The target is a DUF1652 domain-containing protein from an unclassified Pseudomonas, and the sequence used here may be just one domain of it. The site of interest spans a helix near the N-terminus, the loops on either side of it, and another helix later in the chain.

Target sequence: MFLSALELRNIVESSFLPKRCQCTLSPDLSMTVKVYSDRETDHLDLMVTGINAKHLNGCREINDLIAGLRSEMQHREANRPLHPDRKAL

The starting design is a 64-residue helical minibinder: SDEIRREIEEFFRFHIERLRTIMRQPEVSEKRKEEARRRILKIFRQFFRLYPEEAREALERILQ

Every structure and binding effect described here is a computational prediction, not a measurement. Each candidate is made from the best design so far, the incumbent, and compared with it. The first incumbent is the starting design, which cannot be placed on the target with confidence.

## Candidate 1: F11K

Phe11, in the binder's first helix, becomes lysine, trading an aromatic ring for a positive charge. Its original contacts are unknown. The F11K variant brings a loss in predicted affinity and is dropped. It has no reliable pose either, so contacts cannot explain the loss.

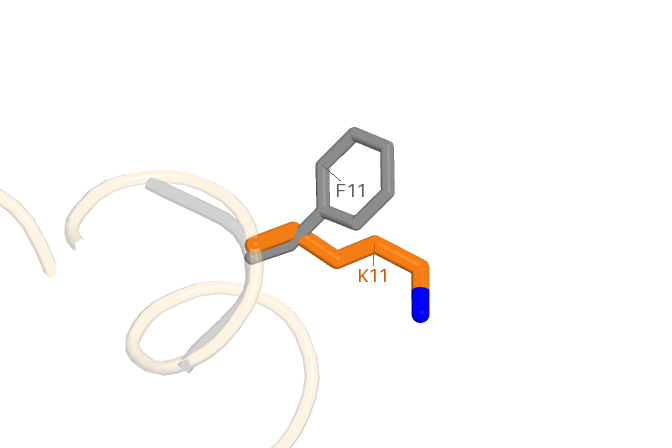
F11K, with the old binder laid onto the new pose: the old side chain is gray, the new one orange, and target residues, otherwise blue, are too distant to draw. Throughout, dashed lines are the polar contacts of just the one model drawn; a bond that most other predictions lack is treated as absent in the text.

## Candidate 2: R39Q

Arg39, in the binder's second helix and with no assignable partners, becomes a neutral glutamine. Following R39Q, the complex shows impaired binding in the prediction, so arginine stays. The pose remains uncertain, though the lost charge or reach may matter.

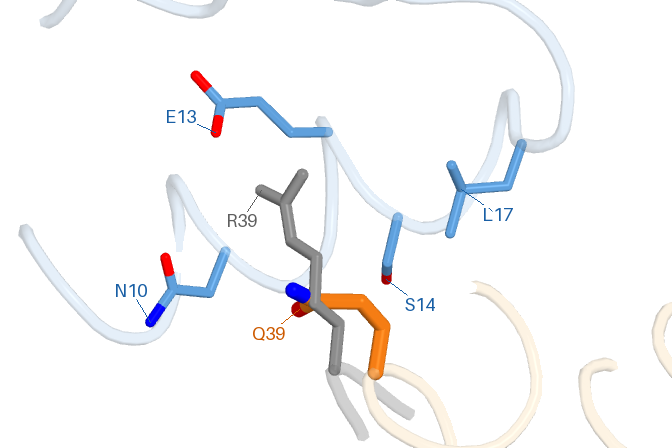
R39Q with target residues Asn10, Glu13, Ser14 and Leu17.

## Candidate 3: F47L

Leucine replaces Phe47, another second-helix residue whose contacts are unresolved. For the F47L variant, the interface is predicted to bind worse, and the mutation is discarded. A smaller hydrophobic side chain might fill less space, but there is no trustworthy pose to check that against.

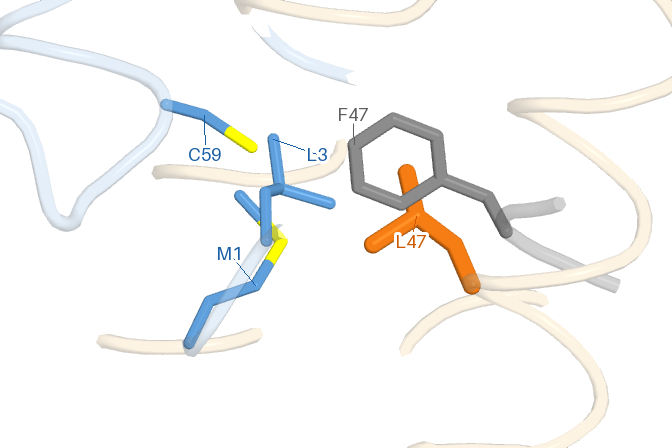
F47L with target residues Met1, Leu3 and Cys59.

## Candidate 4: H15L

The binder's His15, a polar ring in the first helix with no known partners, becomes a nonpolar leucine. Predicted engagement of the target by the H15L variant persists about unchanged, and the incumbent stays. Hydrophobicity alone at this position seems insufficient to settle the binder into place.

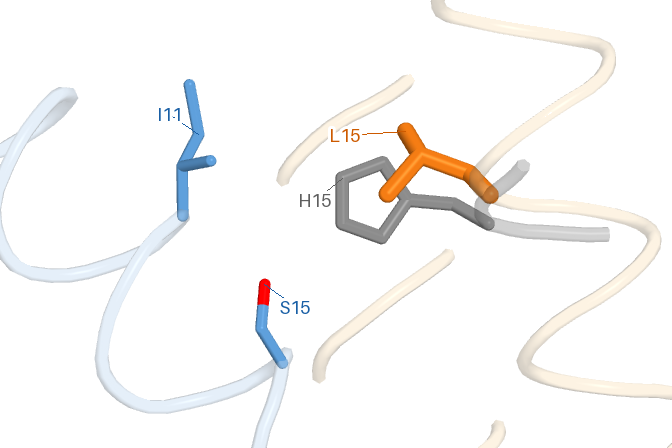
H15L with target residues Ile11 and Ser15.

## Candidate 5: L50M

Leu50, at the end of the binder's second helix and likewise unplaced, becomes the more flexible methionine. The L50M variant comes out near parity in predicted affinity and is not kept. The swap is chemically mild, and the pose is still undetermined.

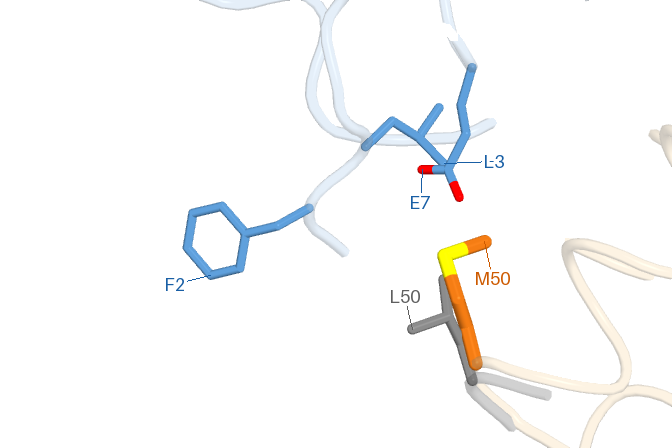
L50M with target residues Phe2, Leu3 and Glu7.

## Candidate 6: T21E

Thr21, in the binder's first helix and without defined contacts, becomes glutamate. Following T21E, the complex shows improved predicted binding, and this candidate becomes the incumbent.

The binder now adopts a credible pose, yet Glu21 makes no lasting contact with the target. The benefit may be indirect: glutamate generally suits a helix better than beta-branched threonine does.

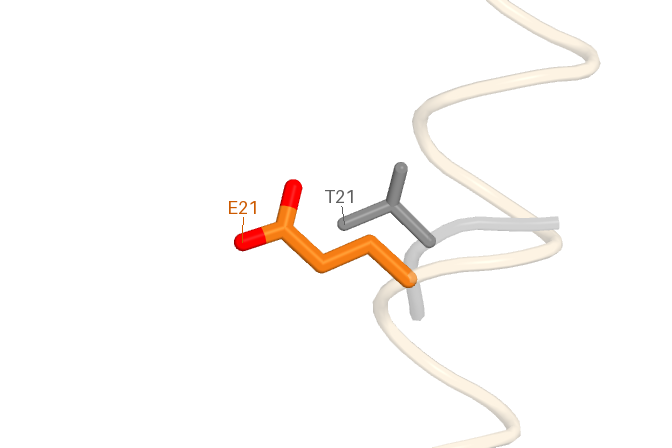
T21E, with no target residue near enough to draw.

## Candidate 7: R18T

Threonine replaces Arg18 in the binder's first helix. The arginine hydrogen-bonds to the backbone of target Ser14, Ser15 and Leu17 and rests against Ser15, although it also sits near the like-charged target Arg70.

For the R18T variant, the modelled interface binds worse, so Arg18 remains. The pose becomes uncertain, plausibly because threonine is too short to make those backbone bonds and less comfortable in a helix.

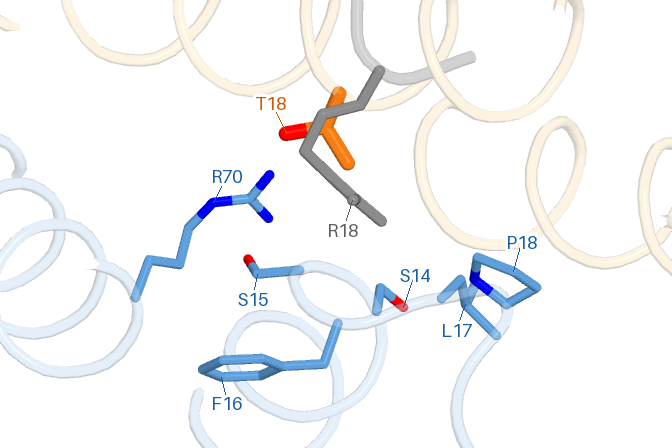
R18T with target residues Ser14 through Pro18 and Arg70.

## Candidate 8: Y51L

Tyr51, in the loop after the binder's second helix, leans on target Phe2 and here becomes leucine. Computed engagement of the target by the Y51L variant wanes, and the incumbent holds.

Leu51 finds no stable partner. Binder Arg32 gains a salt bridge to target Asp38, and binder Phe47 meets target Leu3, but binder Phe11 leaves target Ile62 and binder Arg39 loses a hydrogen bond to target Asn10. The aromatic pairing may help position the wider interface.

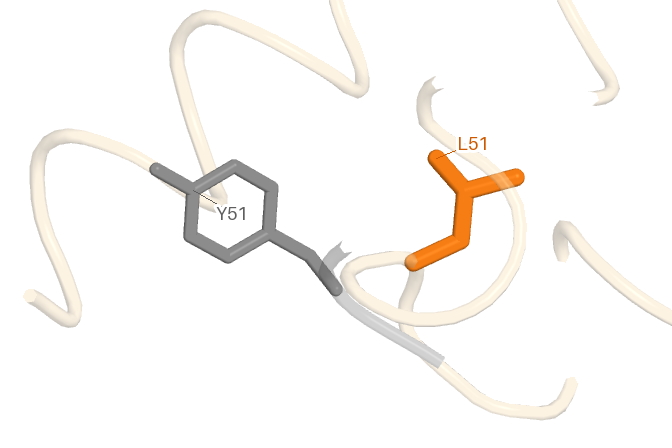
Y51L, with the old binder laid onto the new pose and no target residue close enough to show.

## Candidate 9: F11Y

In the incumbent, binder Phe11 nestles against target Ile11, Ile62 and Asn63. Tyrosine adds a hydroxyl to its ring. The F11Y variant suffers a large loss in predicted affinity and is rejected.

No dependable pose survives. A likely reason is that the rigid ring pushes its new polar tip toward the target's isoleucines, where it may lack room or a hydrogen-bond partner.

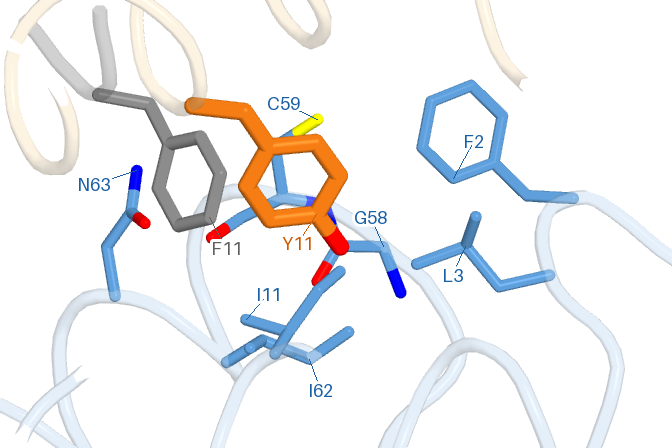
F11Y with target residues including Ile11, Cys59, Ile62 and Asn63.

## Candidate 10: Q46R

Gln46, in the binder's second helix, lies against target Glu7 and is changed to arginine. Following Q46R, the complex is predicted to show impaired binding, so glutamine stays.

Arginine could in principle pair with that glutamate, but the binder can no longer be placed reliably. The longer side chain may fit poorly despite its complementary charge.

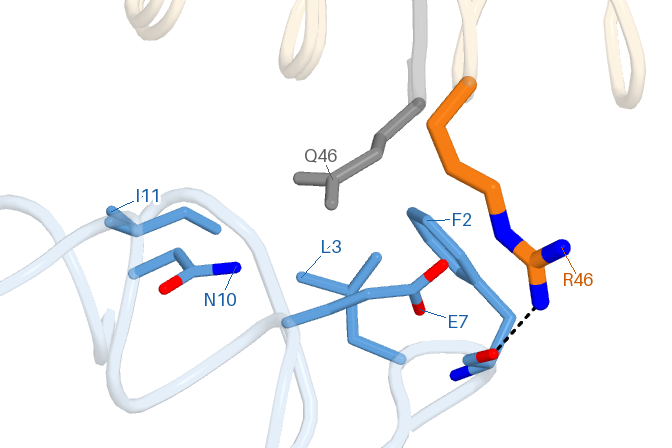
Q46R with target residues Phe2, Leu3, Glu7, Asn10 and Ile11.

## Candidate 11: H15F

Binder His15, which touches target Ser15, becomes phenylalanine. For the H15F variant, the interface is predicted to bind far better, and the new incumbent carries both T21E and H15F.

Phe15 covers target Ser14 as well as Ser15, and contacts shift along the first helix. Binder Glu7 and Phe11 reach target Cys59, and binder Glu10 hydrogen-bonds to target Asn63. In exchange, binder Phe14 leaves target Ile66, while binder Arg18 gives up its bond to the target's Ser14 backbone and its packing against Ser15.

Leucine made little difference here, so a broad, flat nonpolar ring may be what helps, although leucine was tried without T21E.

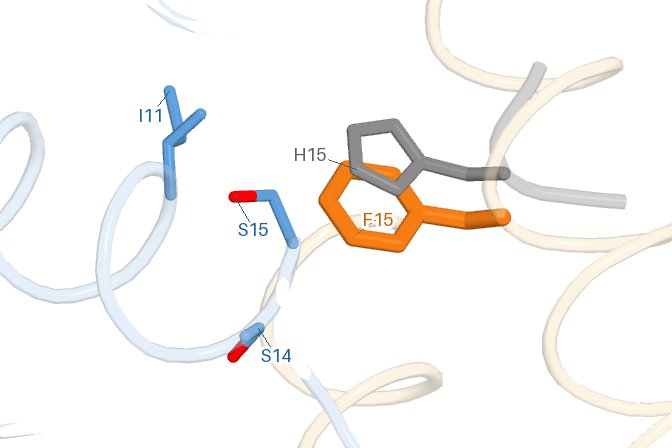
H15F with target residues Ile11, Ser14 and Ser15.

## Candidate 12: E7I

The binder's Glu7, early in the first helix, sits against target Cys59 and Arg60 and hydrogen-bonds to the Arg60 backbone. It becomes isoleucine. Predicted engagement of the target by the E7I variant wanes sharply, and the mutation is dropped.

Ile7 touches target Met1 and Cys59 but loses Arg60. Its side chain can neither accept a hydrogen bond nor complement a positive charge, which probably accounts for the cost.

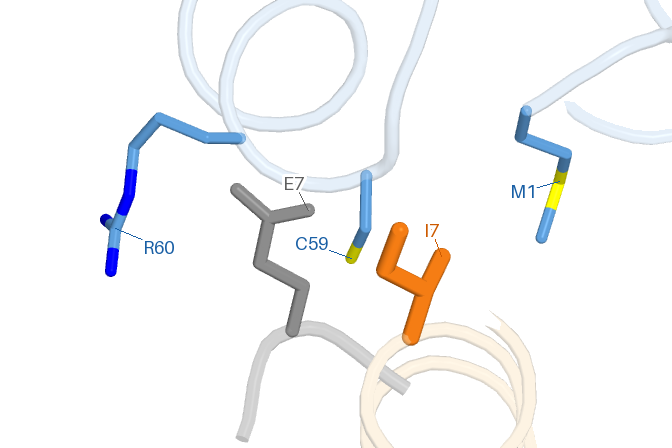
E7I with target residues Met1, Cys59 and Arg60.

## Candidate 13: F11D

Aspartate replaces binder Phe11, now surrounded by target Ile11, Cys59, Ile62 and Asn63. The F11D variant shows a steep loss in predicted affinity, leaving the incumbent in place.

The variant has no convincing pose. Burying a charge against this largely nonpolar patch is probably costly, a reading that also fits the earlier lysine result.

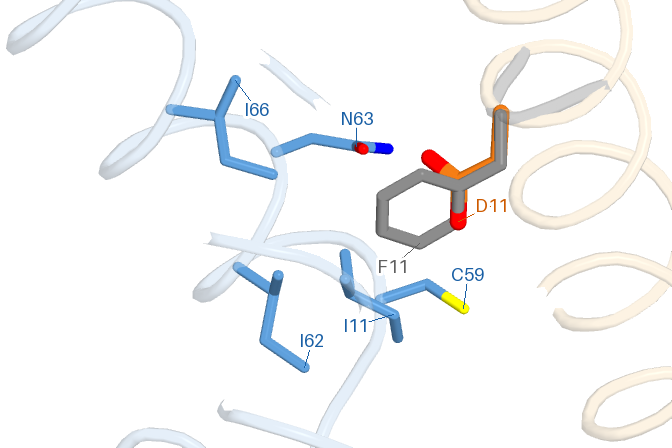
F11D, laid onto the earlier design's pose, with target residues Ile11, Cys59, Ile62, Asn63 and Ile66.

## Candidate 14: E7D

Binder Glu7, still against target Cys59 and Arg60 and bonded to the latter's backbone, is shortened by one carbon to aspartate. Following E7D, the complex shows greatly improved predicted binding, and E7D joins T21E and H15F in the incumbent.

Asp7 keeps both neighbours. The bond to Arg60 is gone, while its own backbone hydrogen-bonds to target Asn63. Binder Ile8 and Phe14 settle onto target Cys59 and Ile66 respectively, and binder Glu10 trades its hydrogen bond with Asn63 for packing. Farther away, binder Arg32 loses a salt bridge to target Asp38, and binder Ala36 leaves target Leu17. The shorter acid may let the first helix sit closer while keeping a negative charge near Arg60.

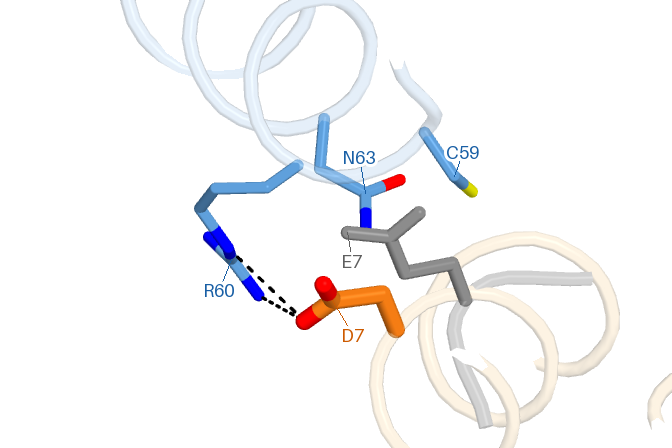
E7D with target residues Cys59, Arg60 and Asn63.

## Candidate 15: R39I

Binder Arg39 hydrogen-bonds to target Asn10 through both backbone and side chain, and forms a salt bridge with target Glu13. It becomes isoleucine. For the R39I variant, the modelled interface binds far worse, so arginine is retained.

Ile39 only grazes target Ser14, and the salt bridge between binder Arg49 and target Glu7 also disappears. Together with the glutamine result, this suggests that the position needs both length and positive charge.

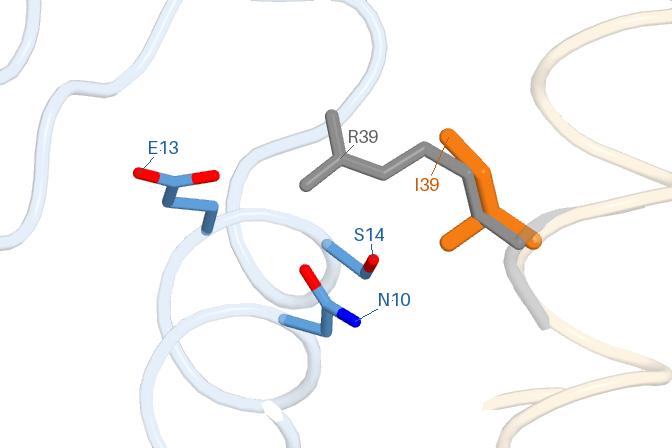
R39I with target residues Asn10, Glu13 and Ser14.

## Candidate 16: Q25E

Gln25, in the loop after the binder's first helix, just brushes target Pro18 and is swapped for glutamate. Computed engagement of the target by the Q25E variant is essentially unchanged, and the incumbent stays.

Glu25 has no persistent target contact, and binder Phe47 slips off target Phe2. Position 25 appears too peripheral for the added charge to matter much.

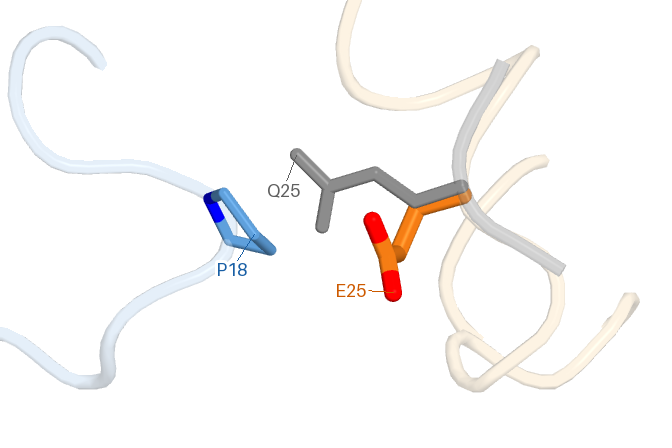
Q25E with target residue Pro18.

## Candidate 17: R32H

Histidine replaces Arg32, which reaches from the binder's second helix to hydrogen-bond with the backbone of target Pro18. The R32H variant lands at rough parity in predicted affinity and is not adopted.

His32 does not hold onto the target, and binder Arg49 loses its salt bridge to target Glu7. Both lost interactions seem dispensable, perhaps because water competes for them.

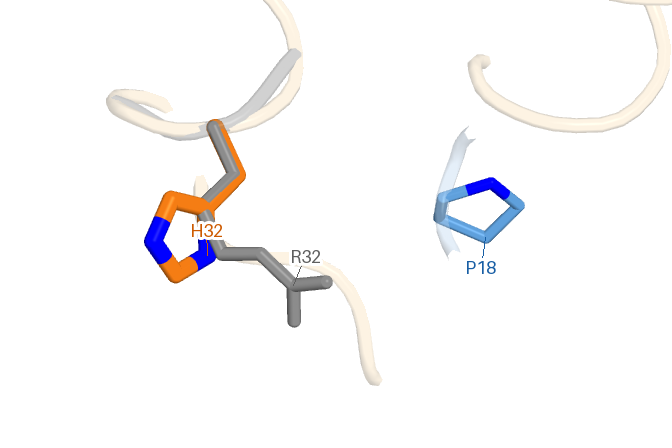
R32H with target residue Pro18.

## Candidate 18: F11S

Binder Phe11, packed among target Ile11, Cys59, Ile62 and Asn63, becomes a small, polar serine. Following F11S, the complex shows about the same predicted binding, and the incumbent is kept.

Ser11 only skims target Cys59 and Asn63. Binder Arg18 gains contact with target Arg70, while binder Ile8, Phe15 and Ile22 part from target Cys59, Ile66 and Leu17 respectively. These contacts do not explain the tolerance. Perhaps a small neutral residue avoids the penalties of charge or extra bulk, and this incumbent may be more forgiving than earlier ones.

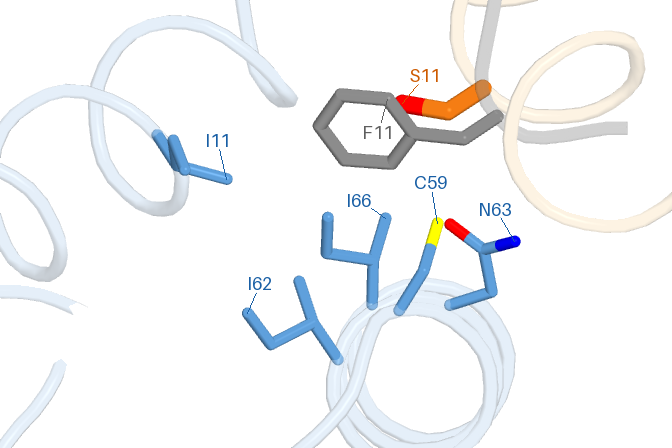
F11S with target residues Ile11, Cys59, Ile62, Asn63 and Ile66.

## The final design

The best design combines E7D, H15F and T21E. It is predicted to bind far better than the start, with a confidently modelled interface.

Final sequence: SDEIRRDIEEFFRFFIERLREIMRQPEVSEKRKEEARRRILKIFRQFFRLYPEEAREALERILQ

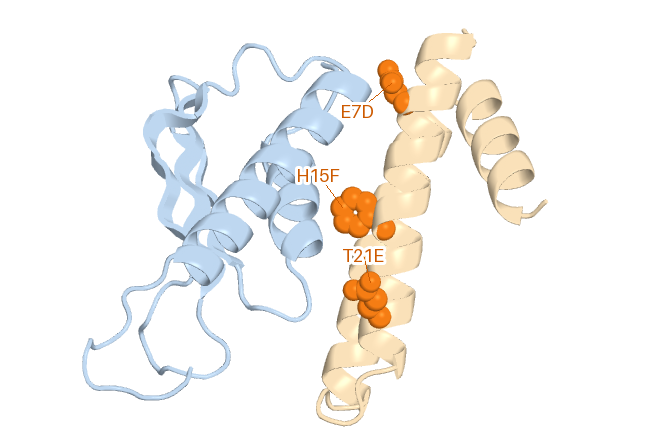
The whole final complex, with the target pale blue, the binder pale orange and the side chains changed by E7D, H15F and T21E as orange spheres.

## What this target wants from a binder

Along the binder's first helix, the predictions favor a short acid at position 7, beside target Cys59 and Arg60, and phenylalanine at 15, against target Ile11, Ser14, Ser15 and Ile66. Binder Phe11 and Phe14 pack between them, though serine is tolerated at 11 in the final design. Arginine is preferred to threonine at 18, and glutamate at 21 helps without a steady target contact.

Along the second helix and the loop beyond, they favor arginine at 39 for target Asn10 and Glu13, glutamine at 46 for target Glu7, and aromatic rings at 47 and 51 for the patch around target Phe2. Binder positions 25, 32 and 50 were indifferent to the one substitution tried at each.

The predictions argue against a charge or a tyrosine at binder position 11, isoleucine in place of the charged residues at 7 and 39, glutamine at 39, arginine at 46, and shrinking the rings at 47 or 51 to leucine.